# Designing an antibody Fv against a plasmid stabilisation system protein

The target was a plasmid stabilisation system protein from Flavobacteriales. The binding site lay mainly on two helical stretches and the loop between them, where charged side chains mingled with hydrophobic ones.

Target sequence: MEVRWTEEAAKKLEDNLDFWIEKNKSNEYSLKIIQQVELVEKAISENPYFLANYIKSLNLYKRNFFNGKFSLLYEVIEEQGLIYIKLFRSNREKPID

Starting Fv: VH: QVQLQESGPGLVKPSETLSLTCTVSGFSLFYYLIHWVRQAPGKGLEWLGVITIRGKAYYNTPFTSRLTISVDTSKNQFSLKLSSVTAADTAVYYCARQDSTNDVHWGQGTLVTVSS VL: EIVLTQSPDFQSVTPKEKVTITCRASQSVDNYLHWYQQKPDQSPKLLIKHASELVSGIPSRFSGSGSGTDFTLTINSLEAEDAATYYCQQTNLFPETFGQGTKLEIK

The two are predicted to dock like this:
Amino acid sequence: MEVRWTEEAAKKLEDNLDFWIEKNKSNEYSLKIIQQVELVEKAISENPYFLANYIKSLNLYKRNFFNGKFSLLYEVIEEQGLIYIKLFRSNREKPID
Amino acid sequence: QVQLQESGPGLVKPSETLSLTCTVSGFSLFYYLIHWVRQAPGKGLEWLGVITIRGKAYYNTPFTSRLTISVDTSKNQFSLKLSSVTAADTAVYYCARQDSTNDVHWGQGTLVTVSS
Amino acid sequence: EIVLTQSPDFQSVTPKEKVTITCRASQSVDNYLHWYQQKPDQSPKLLIKHASELVSGIPSRFSGSGSGTDFTLTINSLEAEDAATYYCQQTNLFPETFGQGTKLEIK
């Protein structure tokens, strides 16, 4: 299935990357995050339901990645063969799983 | 597949501003960083700075007052401006793309000579 | 700023010999140390990333080792095409820095 990102979700990801570059004075961790995003995006495109939790109140699927440090929330539009990433978030904004 | 091309004047007069452009083409990843590195004739590599595709730049300490790195993401075009140049700024200037796999792709470099 | 000091500055070597180049950092760079090869009038070419990870397409005679402050690039059986200048680079902390280079020539 094809994966697309909303402008808001892409901005959240980019803000997180910039935060880590500034904090660490190095781009190395942000490159690791991007590598993990690319891996999880590929996995979602192949099977959007695998290792994902459905959130009924939002009608979105949530997939954790990078050892539980981050999540993608996405809508699956089966009739269009389309997956829409609606939110990228750091799980450190909430209590540990 | 990924190609980087530096362009700009080959000769710049002392005290003027050196301006270079790096155009990135070919297959692009979701996120990458552009580094600028220079090499004086017969000398080693000197890192000048790095910029994100959103325009956040970080500079090597000696250059913070004279160097500006910028981006036009609509054209995949990155620019370098170095003000108040002297003969010590004569070098081959490279742009290089660092991707998420930590591979680095270098442009061919462009020689800039600072001379009266 | 993290200073990288390579040794030796220059080495003239016979084909098929084992070559070792060292890079010492003034403070720990963990494994964020990379090795480049540069031939005359060419751009640098990445050989090894993260101290020991061979880049795709680079001959297996190249290897890297080390962590922290002491790093080594090894060419197990030197070939004529390996005549070049080699640089280490650290990316642990801005500003990113390069070693001064090691020039290898063929005897």
């Amino acid at each position: 299935m094809e994966v697309r990102w909303t402008e808001e979700a892409a901005k959240k990801l980019e803000d997180n990357l910039d935060f880590w570059i500034e904090k660490n004075k190095s781009n190395e961790y942000s490159l690791k995050i991007i590598q993990q995003v690319e891996l999880v995006e590929k996995a979602i495109s192949e099977n959007p339901y695998f290792l994902a939790n459905y959130i009924k109140s939002l009608n979105l699927y949530k997939r954790n990645f990078f050892n539980g440090k981050f999540s993608l929330l996405y809508e699956v539009i089966e009739e269009q063969g389309l997956i829409y990433i609606k939110l990228f978030r750091s799980n450190r904004e909430k209590p540990i799983d | 597949q990924v190609q980087l091309q530096e362009s700009g004047p080959g000769l710049v007069k002392p005290s003027e501003t050196l301006s270079l452009t790096c155009t990135v083409s070919g297959f692009s990843l979701f996120y990458y960083l552009i580094h600028w590195v220079r090499q004086a004739p017969g000398k080693g590599l000197e890192w000048l700075g790095v910029i994100t595709i959103r325009g956040k730049a970080y500079y090597n300490t000696p250059f913070t007052s004279r160097l500006t790195i910028s981006v036009d993401t609509s054209k995949n075009q990155f620019s370098l401006k170095l003000s108040s140049v002297t003969a010590a700024d004569t070098a081959v200037y490279y742009c290089a793309r660092q991707d998420s796999t930590n591979d680095v792709h270098w442009g061919q470099g462009t020689l800039v000579t600072v001379s009266s | 700023e993290i200073v990288l000091t390579q040794s030796p500055d220059f080495q003239s070597v016979t084909p098929k010999e084992k070559v070792t180049i060292t890079c010492r950092a003034s403070q720990s760079v963990d494994n964020y140390l990379h090795w480049y090869q540069q031939k005359p009038d060419q751009s640098p070419k990445l050989l090894i990333k993260h101290a020991s990870e061979l880049v795709s397409g680079i001959p297996s005679r190249f290897s890297g080792s080390g962590s922290g402050t002491d790093f080594t690039l090894t060419i197990n059986s030197l070939e004529a095409e390996d005549a070049a200048t080699y640089y280490c680079q650290q990316t642990n902390l801005f500003p990113e820095t390069f070693g001064q280079g090691t020039k290898l020539e063929i005897k």

All structures and effects on binding described here were predicted by computation, and none was measured. Antibody residues are marked VH or VL and numbered sequentially along each chain; residues without a chain label belong to the target. Each design was made from, and compared with, the best one so far, called the incumbent.

## The CDR loops along the helices

The first design combined VH p.Leu29Val with VL p.Asn92Asp, and predicted affinity was essentially unchanged. In CDR-H1, VH Leu29 had only grazed Glu38, and valine made no lasting contact. In CDR-L3, VL Asp92 replaced a light touch on the target's loop with a backbone hydrogen bond to Ser26. Together these shifts brought no net benefit, so the starting Fv remained the incumbent.

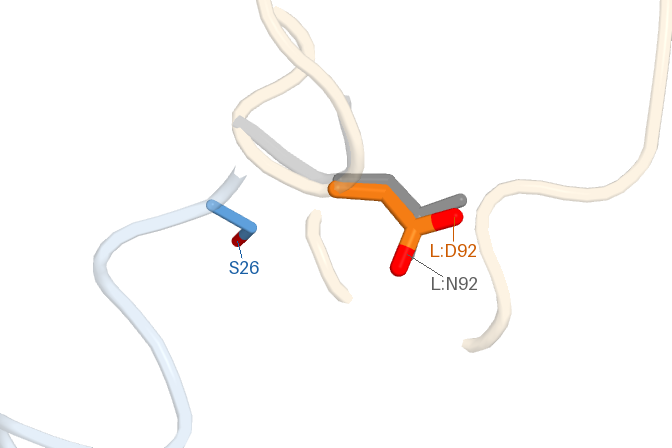
VL p.Asn92Asp beside Ser26, with the old side chain in gray, the new one in orange and the target in blue. In every panel, a dashed line is a polar contact in that particular model; the text goes by what most predictions agree on, which may be fewer bonds.

The pair VH p.Lys56Arg and VH p.Ser100Val was expected to hurt binding and was dropped. VH Arg56, in CDR-H2, lay against Asp18 and formed a salt bridge with Glu22. In CDR-H3, VH Val100 rested on Ile34 and Glu38 but gave up serine's contact with Gln35 and its hydrogen bond to Glu38. A branched, nonpolar group beside that carboxylate may have outweighed the new salt bridge, although neither mutation was tested alone.

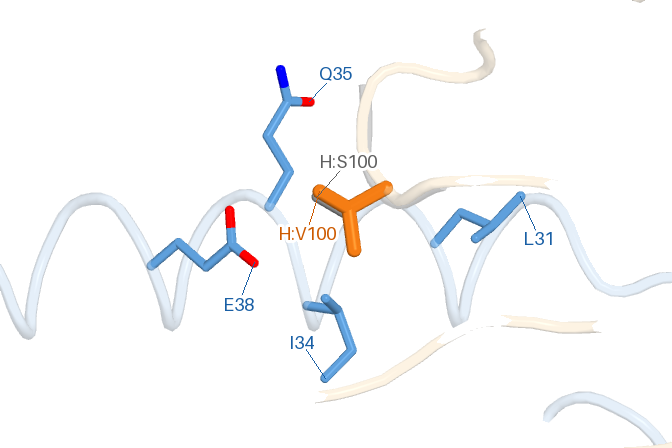
VH p.Ser100Val with target residues Leu31, Ile34, Gln35 and Glu38.

Reversing a CDR-H2 charge with VH p.Arg54Glu made little difference to predicted affinity, and the incumbent stayed. Arginine had formed salt bridges with Glu14, Asp15 and Asp18. Glutamate still touched Glu14 but brought negative charge close to that acidic patch, while VH Asn102 gained a hydrogen bond to Glu28. The contacts did not fully explain this tolerance. Perhaps the salt bridges were worth little, as is common where water competes for surface charges.

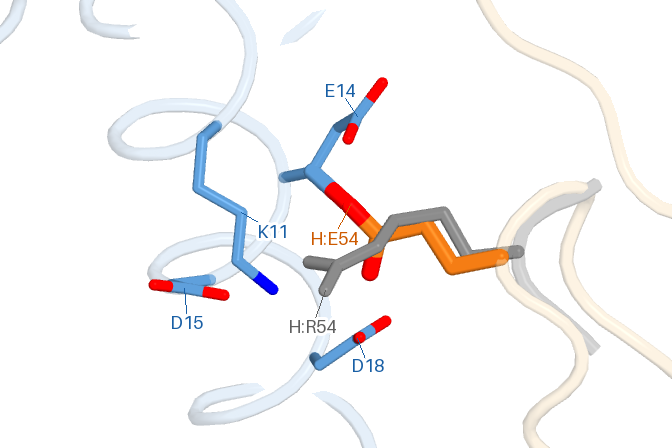
VH p.Arg54Glu near target residues Lys11, Glu14, Asp15 and Asp18.

Two CDR-H3 mutations, VH p.Gln98Val and VH p.Ser100Gly, were together predicted to stabilize the complex. VH Val98 kept the contact with Leu31 and lost glutamine's hydrogen bond to Asn27, which now bonded to VH His35. VH Gly100 merely brushed the helix that serine had engaged. Elsewhere, VH Leu29 settled against Glu38, and VH Arg54 hydrogen-bonded to the backbone of Glu14. A less bulky CDR-H3 may have let neighboring loops seat better. Both mutations entered the incumbent.

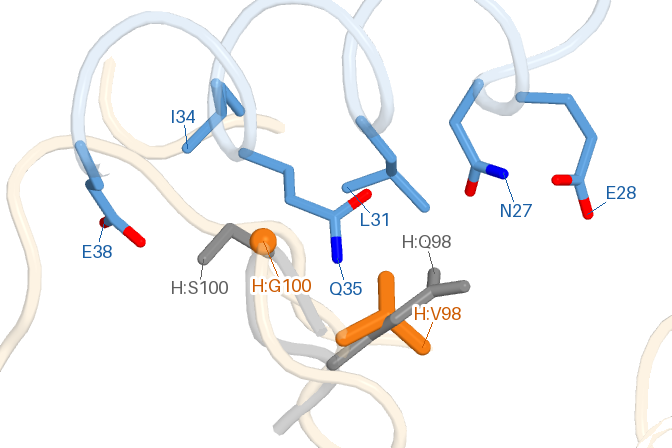
VH p.Ser100Gly and VH p.Gln98Val with target residues Asn27, Glu28, Leu31, Ile34, Gln35 and Glu38.

## The VH face, from CDR-H1 to CDR-H3

With VH p.Phe30Lys, VH p.Tyr31Trp and VH p.Arg54Ser, predicted affinity was higher, and all three were carried forward. VH Lys30 exchanged phenylalanine's contact with Leu13 for a salt bridge to Glu41. VH Tyr31 had lain against Glu14, Leu17, Ile21 and Ile34 and hydrogen-bonded to Asp18; tryptophan kept Glu14 and Ile34 but reached Trp5 and Leu13 instead of the others. VH Ser54 gave up arginine's salt bridges and its closeness to the like-charged Lys11, and hydrogen-bonded to Asp18, as VH Thr52 now did too. VL Phe94 and VL Glu96 also engaged Asn27, while VL Thr91 lost its packing against Glu28. This design alone could not show which mutation mattered.

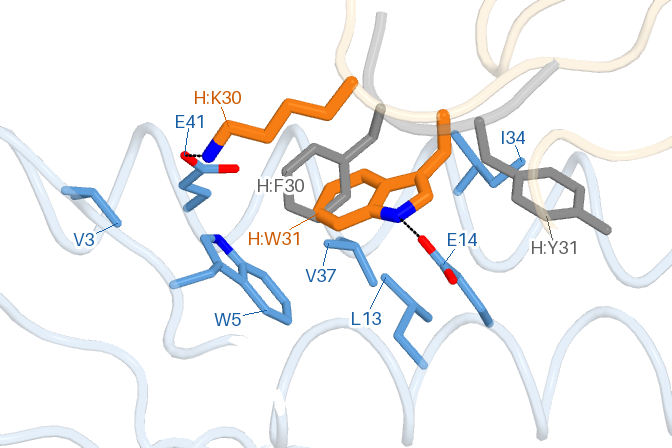
VH p.Tyr31Trp and VH p.Phe30Lys among target residues including Trp5, Leu13, Glu14, Ile34 and Glu41.

Next, VH p.Val98Ile was expected neither to help nor to hurt. Both branched side chains rested on Leu31, and isoleucine's extra carbon found no new partner. Valine apparently sufficed for that contact, and it was retained.

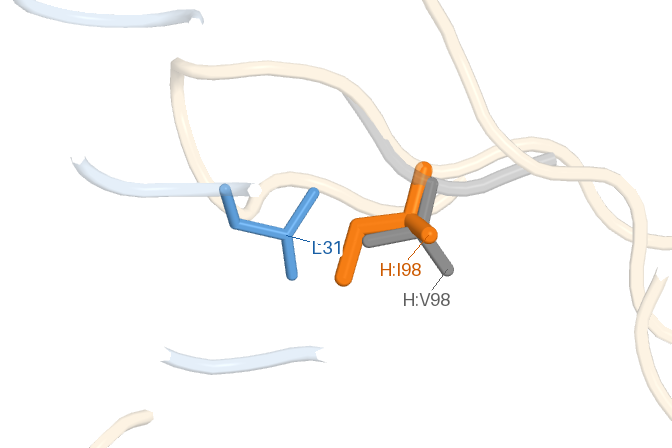
VH p.Val98Ile beside target residue Leu31.

The reversion VH p.Trp31Tyr was predicted to destabilize the complex. Tyrosine touched Leu17 and Ile34 but no longer covered Trp5, Leu13 or Glu14. As a lone mutation, it showed that the tryptophan itself contributed, probably because the broad indole ring spanned a largely hydrophobic patch from the strand to both helices. The incumbent kept VH Trp31.

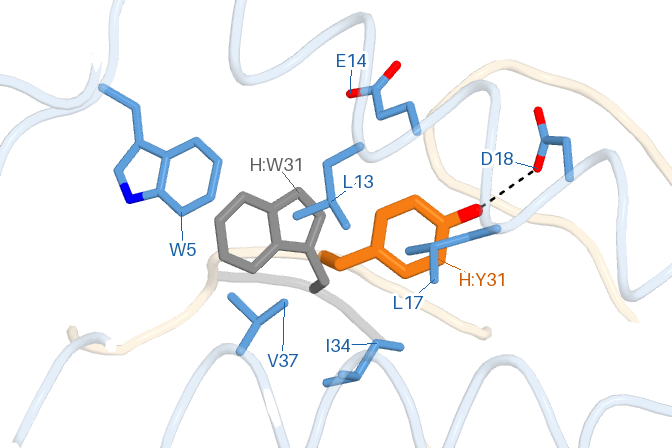
VH p.Trp31Tyr among target residues including Trp5, Leu13, Glu14, Leu17 and Ile34.

In CDR-H2, VH p.Tyr58Trp gave higher predicted affinity and produced the new incumbent. Tryptophan preserved tyrosine's packing against Ile21 and Glu22 and the hydrogen bond to Glu22, and extended to Asp18. An indole NH can donate a hydrogen bond just as a phenolic hydroxyl can, so the likely gain was more buried surface with no polar partner abandoned.

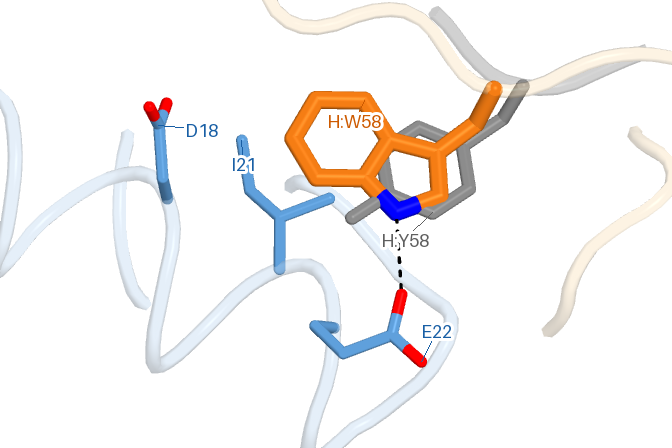
VH p.Tyr58Trp with target residues Asp18, Ile21 and Glu22.

A design carrying VH p.Leu29Ile, VH p.Leu33Phe and VH p.Gly100Lys had lower predicted affinity and was set aside. VH Ile29 made no persistent contact. VH Phe33 added Ile21, Ser30 and Ile34 to leucine's partners, Asn27 and Leu31, and VH Lys100 lay along Ile34 and Gln35 with a salt bridge to Glu38. However, VH Ser54 lost contact with Glu14, and VL Glu96 lost its hydrogen bond to Asn27. The added bulk may have gained local contacts at the expense of the overall fit.

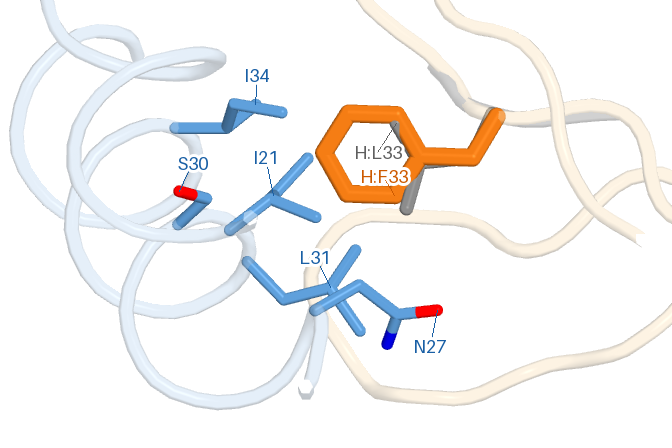
VH p.Leu33Phe with target residues Ile21, Asn27, Ser30, Leu31 and Ile34.

## Around Asp18, Glu28 and the connecting loop

Combining VH p.Thr52Asn with VL p.Tyr32Glu was predicted to destabilize the complex severely, and neither was kept. VH Asn52 preserved the hydrogen bond to Asp18, though VH Ser54 and VH Trp58 lost packing against Glu14 and Glu22, respectively. In CDR-L1, VL Tyr32 had rested on Glu28 and hydrogen-bonded to Lys32. Glutamate lost that bond and pressed a negative charge against Glu28. Repulsion was a plausible cause, but its share could not be separated from that of the VH mutation.

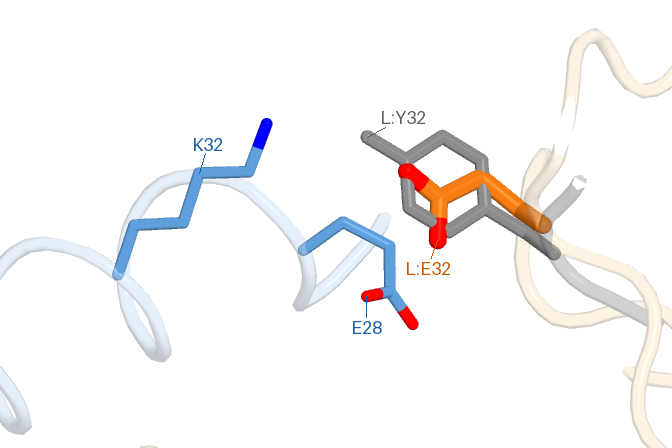
VL p.Tyr32Glu beside target residues Glu28 and Lys32.

After VH p.Lys56Val and VL p.Phe94His, predicted affinity was about the same, so the incumbent stood. VH Val56 touched Asp18 as lysine had. VL His94 kept the backbone-to-backbone hydrogen bond with Lys25, a kind of bond that uses no side-chain atoms, and stayed against Lys25 and Ser26. It lost Ile21 and hydrogen-bonded to Asn27, while VH His35 released Asn27 and VL Leu93 met Lys25. Gains and losses seemed to cancel.

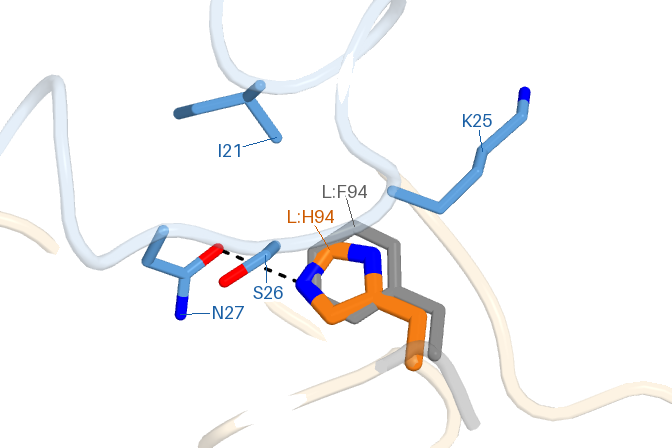
VL p.Phe94His with target residues Ile21, Lys25, Ser26 and Asn27.

On its own, VH p.Thr52His was expected to hurt. Histidine kept the hydrogen bond to Asp18 and added contacts with Glu14 and Leu17, but neighboring VH Ile53 lost its hold on Glu14. The ring may have crowded CDR-H2 where threonine supplied the same bond in less space. Threonine stayed.

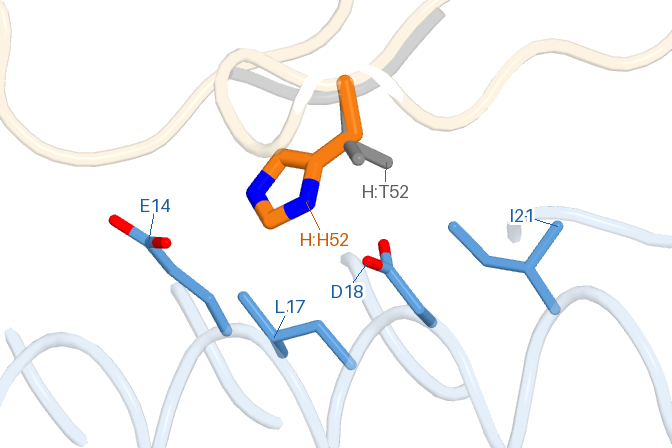
VH p.Thr52His with target residues Glu14, Leu17, Asp18 and Ile21.

The combination of VH p.Val98Glu, VH p.Asn102His and VL p.His50Asp left predicted stability roughly level and was not adopted. VH Glu98 still lay against Leu31. In CDR-L2, VL Asp50 replaced a hydrogen bond to Glu28 with a nearby like charge. VH His102, where asparagine had only skimmed Leu31, now packed against it and hydrogen-bonded to Glu28, possibly compensating. VH His35 lost its bond to Asn27.

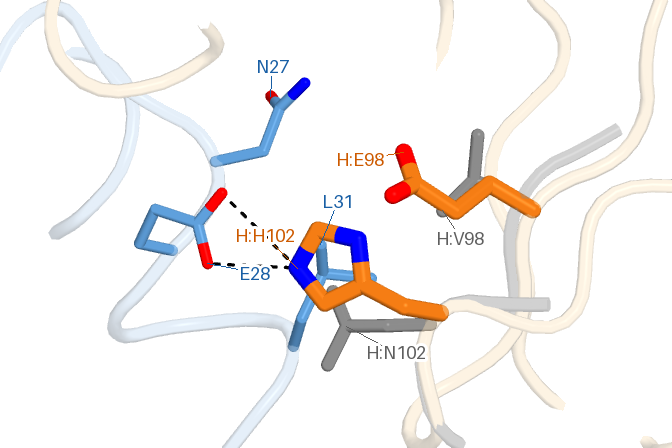
VH p.Val98Glu and VH p.Asn102His with target residues Asn27, Glu28 and Leu31.

## The Trp5 patch and the neighboring helix

The design with VH p.Trp31Phe, VH p.Trp58Tyr and VH p.Gly100Ser had much lower predicted affinity and was discarded. VH Phe31 retained Leu13 and Ile34 and touched Glu38, but lost Trp5, Ala10 and Glu14. VH Tyr58 kept Ile21 and the hydrogen bond to Glu22 while losing packing against Asp18 and Glu22. VH Ser100 regained its bond to Glu38, and other contacts shifted in both directions. The size of the loss was consistent with removing both useful tryptophans at once, though serine may have contributed.

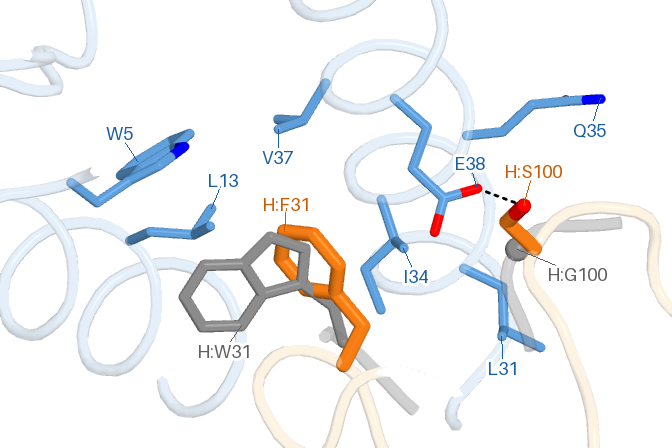
VH p.Trp31Phe and VH p.Gly100Ser among target residues including Trp5, Leu13, Ile34, Gln35 and Glu38.

Together, VH p.Trp31Phe, VH p.Ser54Arg and VH p.Asn102Ser were predicted to destabilize the complex, leaving the incumbent in place. This time VH Phe31 kept tryptophan's partners except Ala10. VH Arg54 traded the hydrogen bond to Asp18 for a salt bridge with Asp15 and approached Lys11, while VH Ser102, like asparagine, hardly met Leu31. The smaller ring or the exchange of polar partners could have accounted for the loss.

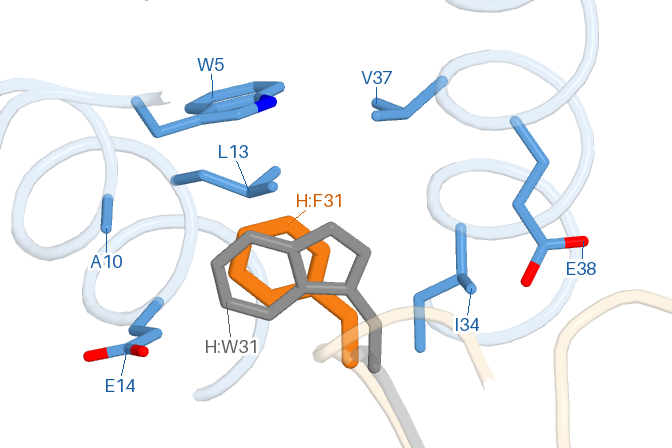
VH p.Trp31Phe among target residues including Trp5, Ala10, Leu13, Glu14 and Ile34.

Pairing VH p.Lys30Leu with VH p.Thr52Lys was expected to hurt, and both were rejected. VH Lys30, by now without its salt bridge, only grazed Trp5, as did leucine. VH Lys52 formed salt bridges with Glu14 and Asp18 and touched Leu17 and Ile21. Yet VH Ile53 left Glu14, VH Ser54 lost its bond to Asp18, and VH Trp58 lost packing against Glu22. As with histidine, a larger residue here appeared to unsettle its neighbors, even with a complementary charge.

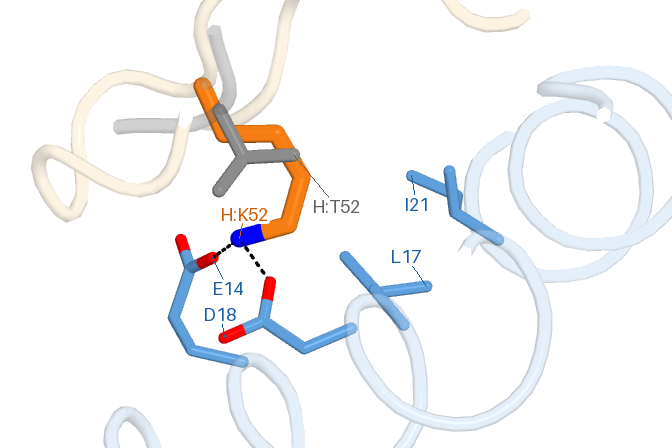
VH p.Thr52Lys with target residues Glu14, Leu17, Asp18 and Ile21.

## The interface as a whole

The best design was the incumbent established by VH p.Tyr58Trp. Its VH also carried p.Phe30Lys, p.Tyr31Trp, p.Arg54Ser, p.Gln98Val and p.Ser100Gly, and its VL was unchanged. Predicted affinity was much higher than at the start, and the interface was modelled with confidence.

Final Fv: VH: QVQLQESGPGLVKPSETLSLTCTVSGFSLKWYLIHWVRQAPGKGLEWLGVITISGKAWYNTPFTSRLTISVDTSKNQFSLKLSSVTAADTAVYYCARVDGTNDVHWGQGTLVTVSS VL: EIVLTQSPDFQSVTPKEKVTITCRASQSVDNYLHWYQQKPDQSPKLLIKHASELVSGIPSRFSGSGSGTDFTLTINSLEAEDAATYYCQQTNLFPETFGQGTKLEIK

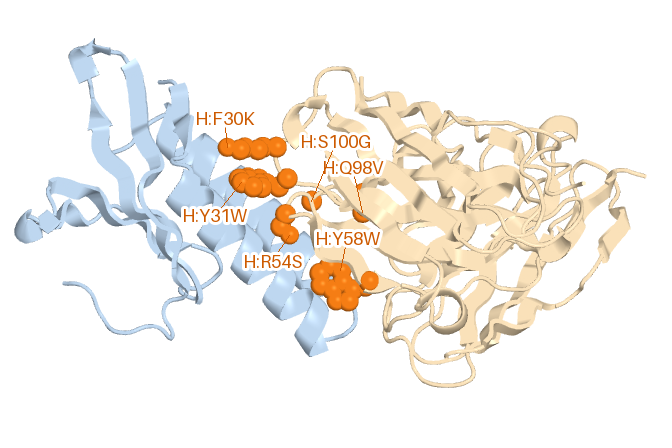
The whole final complex, with the target in pale blue, the Fv in pale orange and side chains that differ from the start as orange spheres.

The predictions most clearly favored two tryptophans, each supported by a single-mutation comparison: VH Trp31 across Trp5, Ala10, Leu13, Glu14 and Ile34, and VH Trp58 across Asp18, Ile21 and Glu22. They also favored small hydroxyl side chains at VH 52 and VH 54 to hydrogen-bond with Asp18, valine or isoleucine at VH 98 against Leu31, and glycine at VH 100. The benefits of VH Ser54, VH Val98 and VH Gly100 were seen only in combinations. In the favored design, VL Tyr32, VL His50 and VL Thr91 surrounded Glu28, while CDR-L3 held the target's loop through backbone hydrogen bonds.

The predictions disfavored smaller rings at VH 31 and VH 58 and bulky residues at VH 52. Less certainly, since the evidence came from combined mutations, they disfavored added bulk at VH 33 or VH 100 and an acid at VL 32. Although the site was acidic, they rewarded well-fitted aromatic surface more reliably than extra salt bridges.